The target is the molybdopterin synthase sulfur carrier subunit from an Alphaproteobacteria bacterium: MNIHYFAWMREQIGKSVETESPPAHIDNIDDLLDWLTNLSPAHAEALADRTIIGVAVNKEFVEPGAKLEDGDEVALFPPITGG

The starting design is a minibinder of 94 residues: SIDFTDLEKDIEYFKKKVAETGSRKRIVEREFLLPDGHYINIYIFPAEEPGKFRLVVSRYSEKGEELKRTVKEISDNLTVEEIINIIEETIKQQ

Computed backbone of the complex, before any changes:
Amino acid sequence: MNIHYFAWMREQIGKSVETESPPAHIDNIDDLLDWLTNLSPAHAEALADRTIIGVAVNKEFVEPGAKLEDGDEVALFPPITGG
Amino acid sequence: SIDFTDLEKDIEYFKKKVAETGSRKRIVEREFLLPDGHYINIYIFPAEEPGKFRLVVSRYSEKGEELKRTVKEISDNLTVEEIINIIEETIKQQ
């Protein structure tokens, strides 16, 4: 799957996109974020506060429990729906 | 100038899928690196008001600090060209 990082996440992680193959049991957004957080200290810092991270999968807004599949495109971005 | 080719394709596909499916969840998200080292993030998605899209144009420093955010609600009847013109004008005003 491809993970796209926007804003502070791109800067802190040092990548705008990374390709990852998480273990098969990582099949939802919450588990993916936990897994990404453990990749490096930079990931942990960038992803520390999930309440300010918007998520889209394959160009659609999703909920934290949304299911993931191999080859999905995940975007992580700042809050954009509120003021 | 910014090369909007990929964004134009994304907007065209977005408008088509929203019209075909009535999806309230589809989103366009794109980022552009500007010559001055700033980033522009473009988000487009269905607004709460029927017949409208919400357009978010955010400007970031090279360190990821948000410098400016402009939010507009635009008609879902606009053409891709008209939407791009609004985006360009918004970037210029920032």
């Amino acid at each position: 799957m491809n993970i796209h990082y926007f804003a502070w996440m791109r800067e802190q992680i040092g990548k705008s996109v990374e390709t990852e193959s998480p273990p098969a049991h990582i099949d939802n957004i919450d588990d993916l974020l936990d897994w990404l957080t453990n990749l490096s200290p930079a990931h942990a810092e960038a992803l520390a506060d999930r309440t300010i991270i918007g998520v889209a999968v394959n160009k659609e807004f999703v909920e934290p429990g949304a299911k993931l599949e191999d080859g999905d495109e995940v975007a992580l971005f700042p809050p954009i729906t509120g003021g | 100038s910014i090369d909007f080719t990929d964004l134009e394709k994304d907007i065209e596909y977005f408008k088509k899928k929203v019209a075909e499916t009535g999806s309230r969840k589809r989103i366009v998200e794109r980022e552009f690196l500007l010559p001055d080292g700033h980033y522009i993030n473009i988000y487009i998605f269905p607004a709460e008001e029927p017949g409208k899209f919400r357009l978010v144009v955010s400007r970031y420093s090279e360190k990821g600090e948000e410098l400016k955010r402009t939010v507009k609600e635009i008609s879902d009847n606009l053409t891709v060209e008209e939407i791009i013109n609004i985006i360009e004008e918004t970037i210029k005003q920032q």

The site on the target has a nonpolar stretch, including Phe6, Ala7, Phe61, Phe77, Pro78 and Ile80, that leads into the C-terminal tail. It also offers the charged pairs Arg10 and Glu11, and Lys59 and Glu60. Every structure and every verdict on binding here is computed, not measured. All edits are to the binder, each made on the best design so far.

I can only afford variants that improve binding. Does Ile27 to Asn with Arg69 to Asp qualify?

Result: It doesn't; predicted binding drops sharply. Asn27 keeps the backbone hydrogen bond to target Lys59 and the contact with Phe61, but loses isoleucine's packing against Lys59, Glu60 and Phe77. Asp69 loses arginine's hydrogen bond to the target's Pro79 backbone. Either edit, or both, could be responsible.

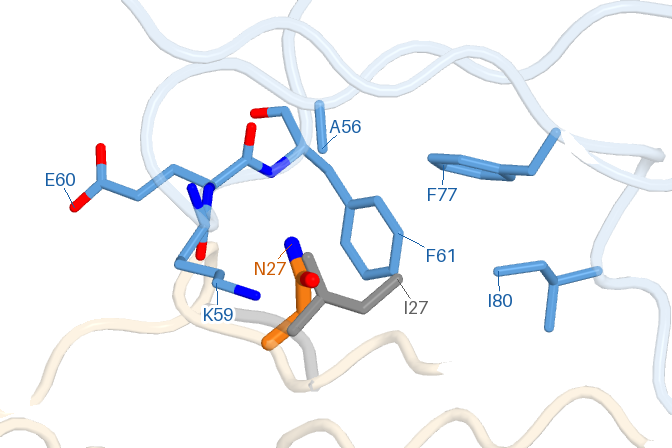
Ile27 to Asn, with the old side chain gray, the new one orange, and target residues including Lys59, Phe61 and Phe77 blue. Dashes in these pictures mark polar contacts in a single prediction; the text goes by what most predictions agree on, which may be fewer bonds.

I'm tempted to drop Arg54 to His from the panel. Would that mean missing a better binder?

Result: No, drop it; modelled binding declines. Arginine only brushes target Ile80, Thr81 and Gly82, and histidine makes no lasting contact. Binder Arg69 gains contact with target Ile80, but apparently this cannot replace Arg54's reach toward the tail.

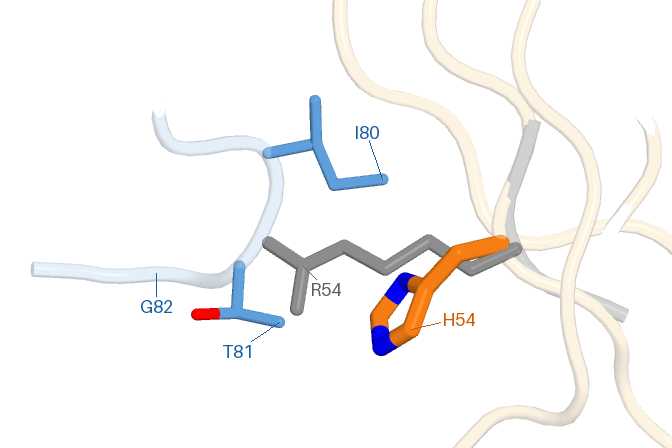
Arg54 to His, beside target Ile80, Thr81 and Gly82.

I need a binder at least as good as the best design so far. Does Arg69 to Gln clear that bar?

Result: No, it is predicted to fall short. Glutamine loses the hydrogen bond to the target's Pro79 backbone and merely grazes the tail, perhaps because it is shorter. Elsewhere, binder Glu29 loses its salt bridge to target Lys59, and binder Phe45 leaves target Thr81.

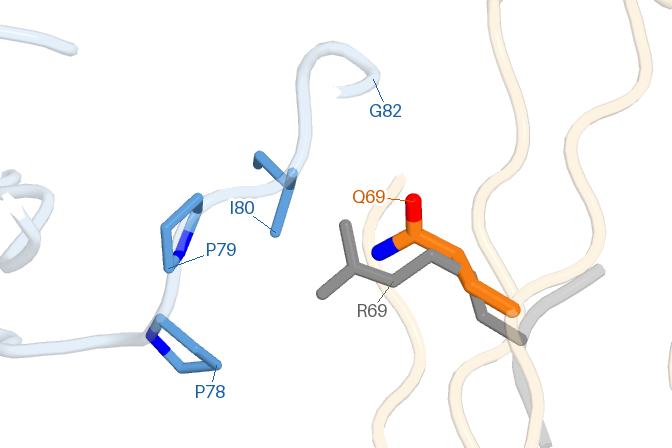
Arg69 to Gln, with target Pro78, Pro79, Ile80 and Gly82.

Does Asn41 to Ile with Tyr43 to Gly make the binder less effective?

Result: Yes, far less effective in the prediction. Ile41 rests against target Ala7 and Pro78, where asparagine made little contact, but Gly43 gives up the ring that lay against target Phe6, Phe77 and Ile80. Losing that ring is a plausible cause, though the edits are not separated.

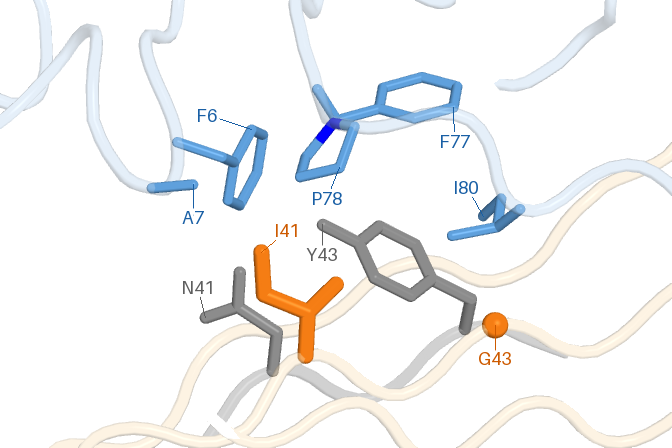
Asn41 to Ile and Tyr43 to Gly, with target Phe6, Ala7, Phe77, Pro78 and Ile80.

If only stronger binders earn a place, does Ile27 to Trp get one?

Result: It doesn't; computed binding falls steeply. The model cannot place this design reliably, so there are no new contacts to read. Tryptophan may be too bulky for isoleucine's place beside target Phe61 and Phe77.

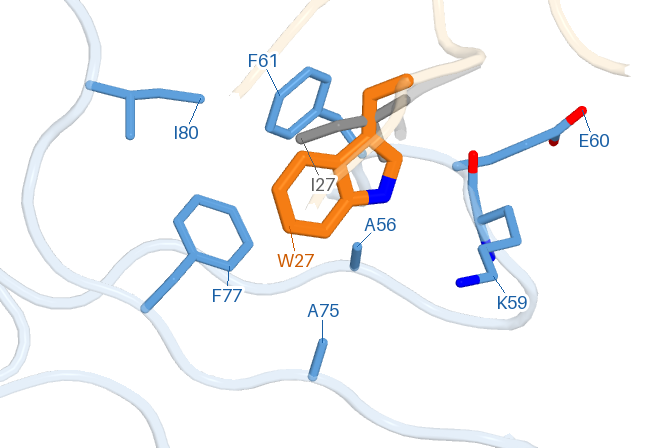
Ile27 to Trp, among target residues including Lys59, Phe61 and Phe77.

Would skipping Glu62 to Asp cost me a better binder?

Result: No, it is expected to bind about the same. Either acid in this loop only skims target Glu11, so shortening it changes little. Glu62 stays.

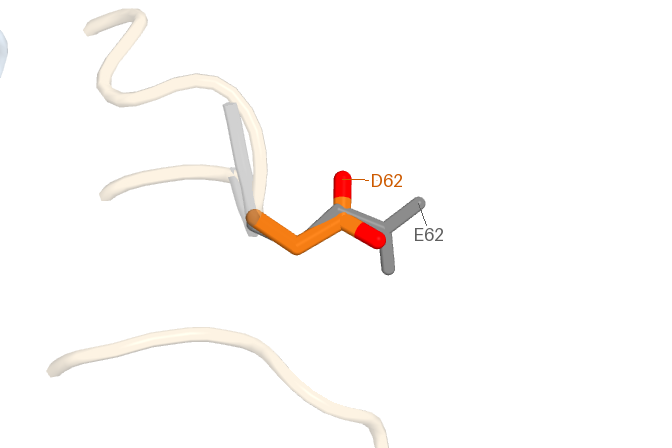
Glu62 to Asp, with no target residue near enough to draw.

Does Ile27 to Glu at least match the best design so far?

Result: No, predicted binding is weaker. Glutamate keeps the backbone hydrogen bond and most of the packing, but trades target Phe77 for Ala56. Binder Asp10 also gains a salt bridge to target Lys59. Even so, a charge probably suits this partly nonpolar spot poorly.

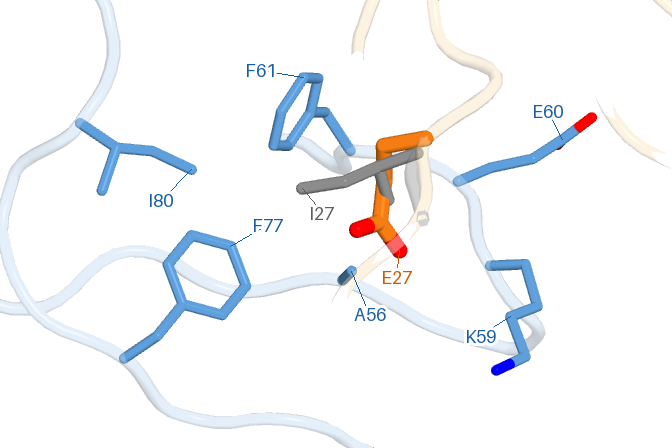
Ile27 to Glu, with target residues including Ala56, Lys59, Phe61 and Phe77.

Does Lys25 to Asp weaken the binder's hold?

Result: No, the modelled hold is about equal. Both residues hydrogen-bond to target Phe61 backbone to backbone, which probably explains why reversing the side chain's charge matters so little. Lys25 stays.

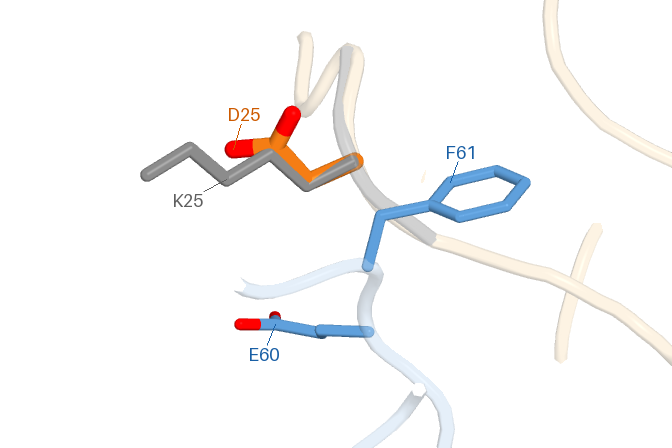
Lys25 to Asp, beside target Glu60 and Phe61.

My budget covers only gains in binding. Does Gly64 to Arg qualify?

Result: It doesn't; predicted binding goes far down. Glycine hardly meets the target, whereas arginine presses against target Arg10 and Glu11, bringing two positive charges together. Binder Tyr39 also loses contact with target Arg10. Repulsion and crowding are likely causes.

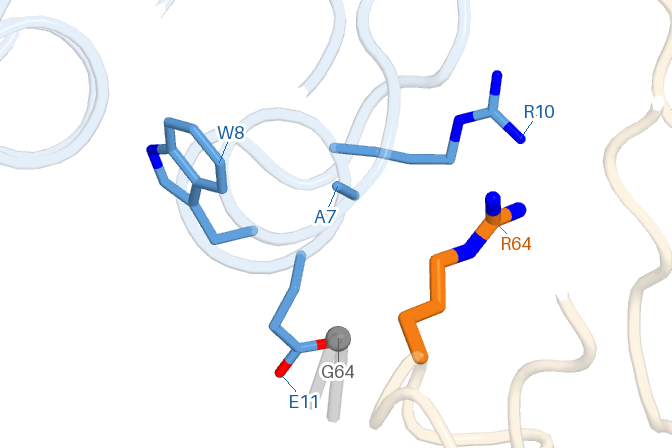
Gly64 to Arg, with target Ala7, Trp8, Arg10 and Glu11.

Suppose I leave out Tyr43 to Met with Gly64 to Leu. Am I missing a better binder?

Result: No, leave it out; computed binding is much worse. No trustworthy arrangement of the complex emerges, so contacts cannot explain the result. Removing the ring from target Phe6, Phe77 and Ile80 could matter, as could replacing a loop glycine.

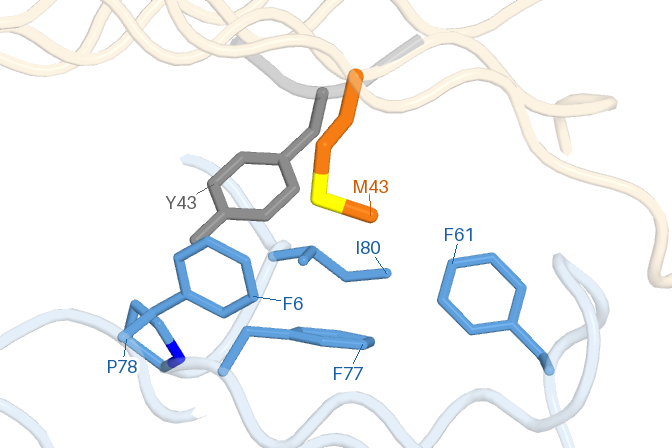
Tyr43 to Met, with target Phe6, Phe61, Phe77, Pro78 and Ile80.

Is the Arg24 to Ser design at least as good as the best design so far?

Result: Yes, it roughly matches it in predicted binding. Neither residue makes a persistent contact with the target, and the edit is not carried forward.

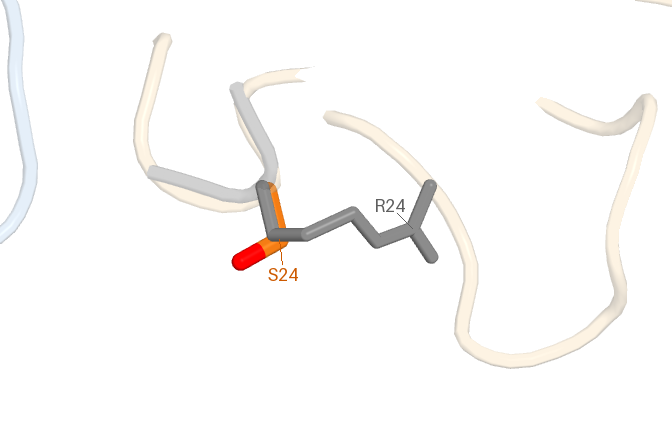
Arg24 to Ser, with no target residue close enough to show.

Does Glu29 to Ala render the binder less effective?

Result: No, it is predicted to be more effective, and becomes the best design so far. Glutamate lies against target Phe6 and Ala75 and forms a salt bridge with Lys59, while alanine keeps only the Phe6 contact. Perhaps stripping water from a carboxylate beside nonpolar groups costs more than the salt bridge repays.

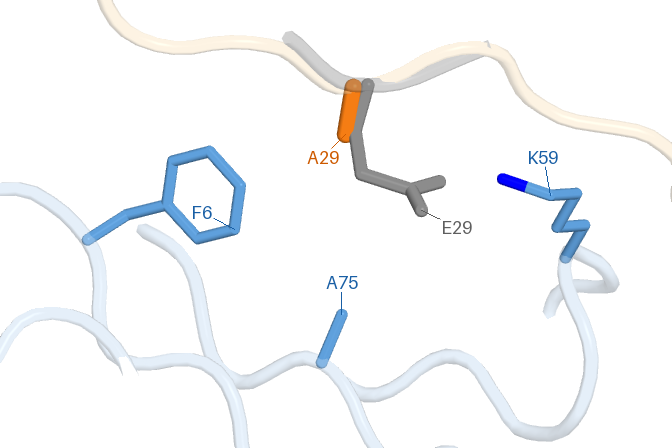
Glu29 to Ala, with target Phe6, Lys59 and Ala75.

If I pay only for improved binding, does Asn41 to Trp make the cut?

Result: It doesn't; modelled binding drops heavily. Asparagine just grazes target Phe6 and Ala7, while tryptophan settles against Phe6, Phe77 and Pro78. But binder Ile27, Ala29 and Glu31 lose their packing against target Lys59, Phe6 and Arg10, respectively. The large ring seems to gain its contacts at its neighbours' expense.

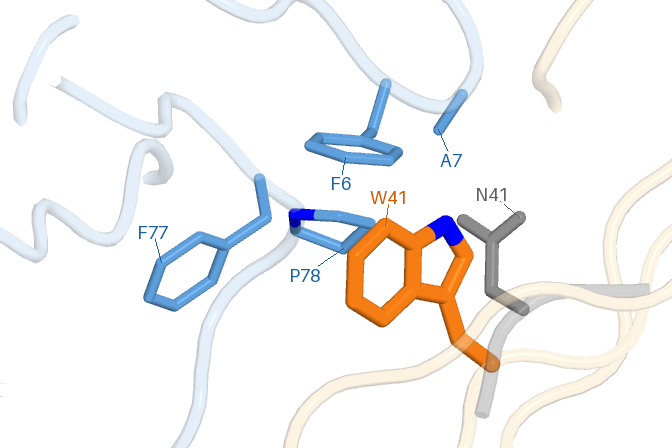
Asn41 to Trp, with target Phe6, Ala7, Phe77 and Pro78.

I could set aside Thr90 to Ile. Would I be passing up a better binder?

Result: No, predicted binding is about the same. This helix position has no stable contact with the target before or after, and Thr90 stays.

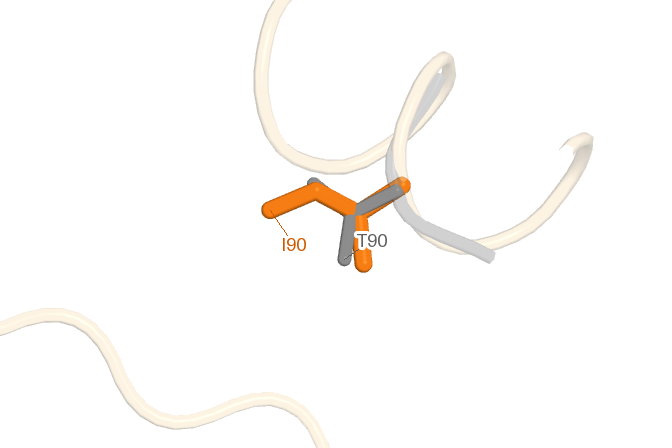
Thr90 to Ile, with no target residue within drawing distance.

The bar is the best design so far. Does Tyr60 to Leu clear it?

Result: Yes, it surpasses it in computed binding, and Leu60 is carried forward with Ala29. Both side chains reach from the third strand to target Ala7, so the contacts do not explain the gain. A smaller, wholly nonpolar group may simply fit better.

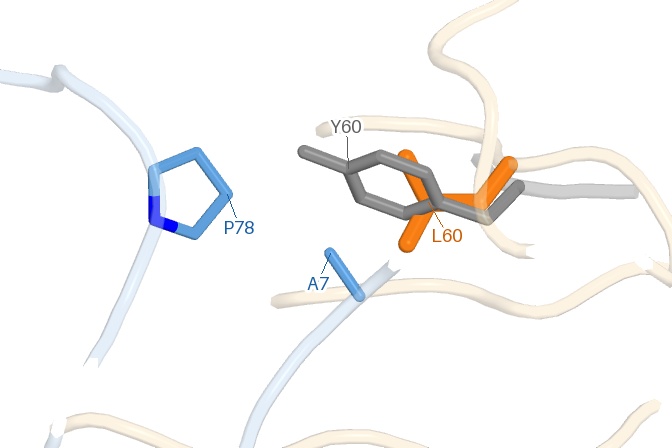
Tyr60 to Leu, beside target Ala7 and Pro78.

Does Phe45 to Met leave the binder less effective?

Result: No, it is expected to be about equally effective. Methionine still covers target Phe61 and Ile80 but loses Thr81, while binder Arg54 gains a hydrogen bond to the target's Ile80 backbone. Nonpolar bulk seems sufficient here, with or without a ring. Phe45 stays.

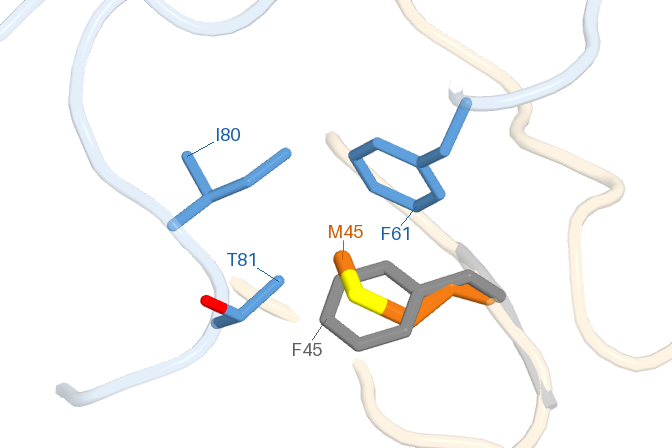
Phe45 to Met, with target Phe61, Ile80 and Thr81.

I fund a variant only if binding improves. Does Tyr39 to Trp with Asn41 to Asp qualify?

Result: It qualifies; predicted binding goes up, and both edits are kept. Trp39 lies against target Arg10, as tyrosine did. Where asparagine made only glancing contact, Asp41 meets target Phe6, hydrogen-bonds to the Ala7 backbone and forms a salt bridge with Arg10, which binder Glu31 releases. Binder Tyr43 also gains target Pro78. An acid and a broad aromatic ring both suit an arginine, so the gain could come from either edit or both.

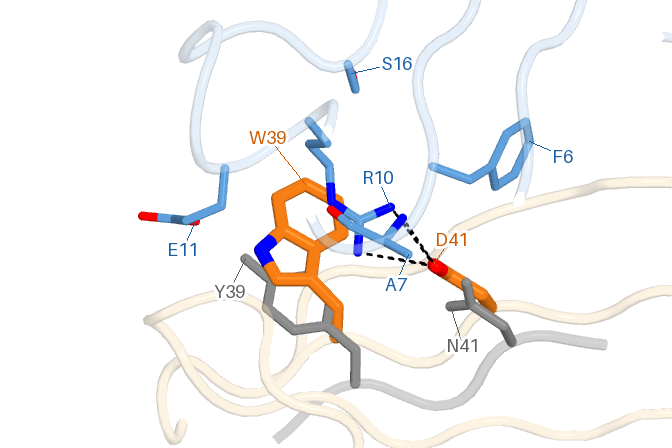
Tyr39 to Trp and Asn41 to Asp, with target Phe6, Ala7, Arg10, Glu11 and Ser16.

The best design overall carries Glu29 to Ala, Tyr39 to Trp, Asn41 to Asp and Tyr60 to Leu. Its interface is modelled with confidence, and it is predicted to bind far better than the start.

Its sequence is: SIDFTDLEKDIEYFKKKVAETGSRKRIVAREFLLPDGHWIDIYIFPAEEPGKFRLVVSRLSEKGEELKRTVKEISDNLTVEEIINIIEETIKQQ

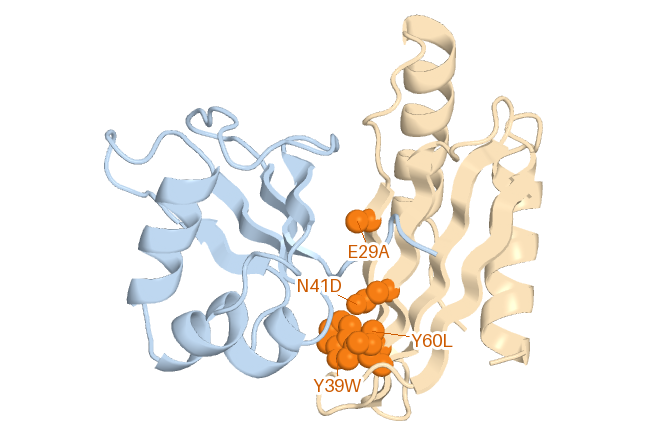
The whole final complex, with the target pale blue, the binder pale orange, and side chains that differ from the start as orange spheres.

So what does this target want from a binder? Over its nonpolar stretch, the predictions favor hydrophobic side chains of fitting size: binder Ile27 against target Phe61 and Phe77, a small Ala29 against target Phe6, and Leu60 against target Ala7. They favor keeping binder Tyr43 across target Phe6, Phe77 and Ile80, although it is only ever changed alongside another edit, and they accept Phe or Met at binder position 45.

Around that core, they favor binder Trp39 and Asp41 together at target Arg10, and long arginines at binder positions 54 and 69 to reach the backbone of the target's tail. Binder positions 25 and 27 pair with the backbone of target Phe61 and Lys59, while binder Arg26 forms a salt bridge with target Glu60.

The predictions argue against a charged residue at binder position 27, tryptophan at 27 or 41, and arginine in place of binder Gly64 beside target Arg10. They also suggest that a salt bridge or an extra contact pays only when the side chain making it suits its surroundings.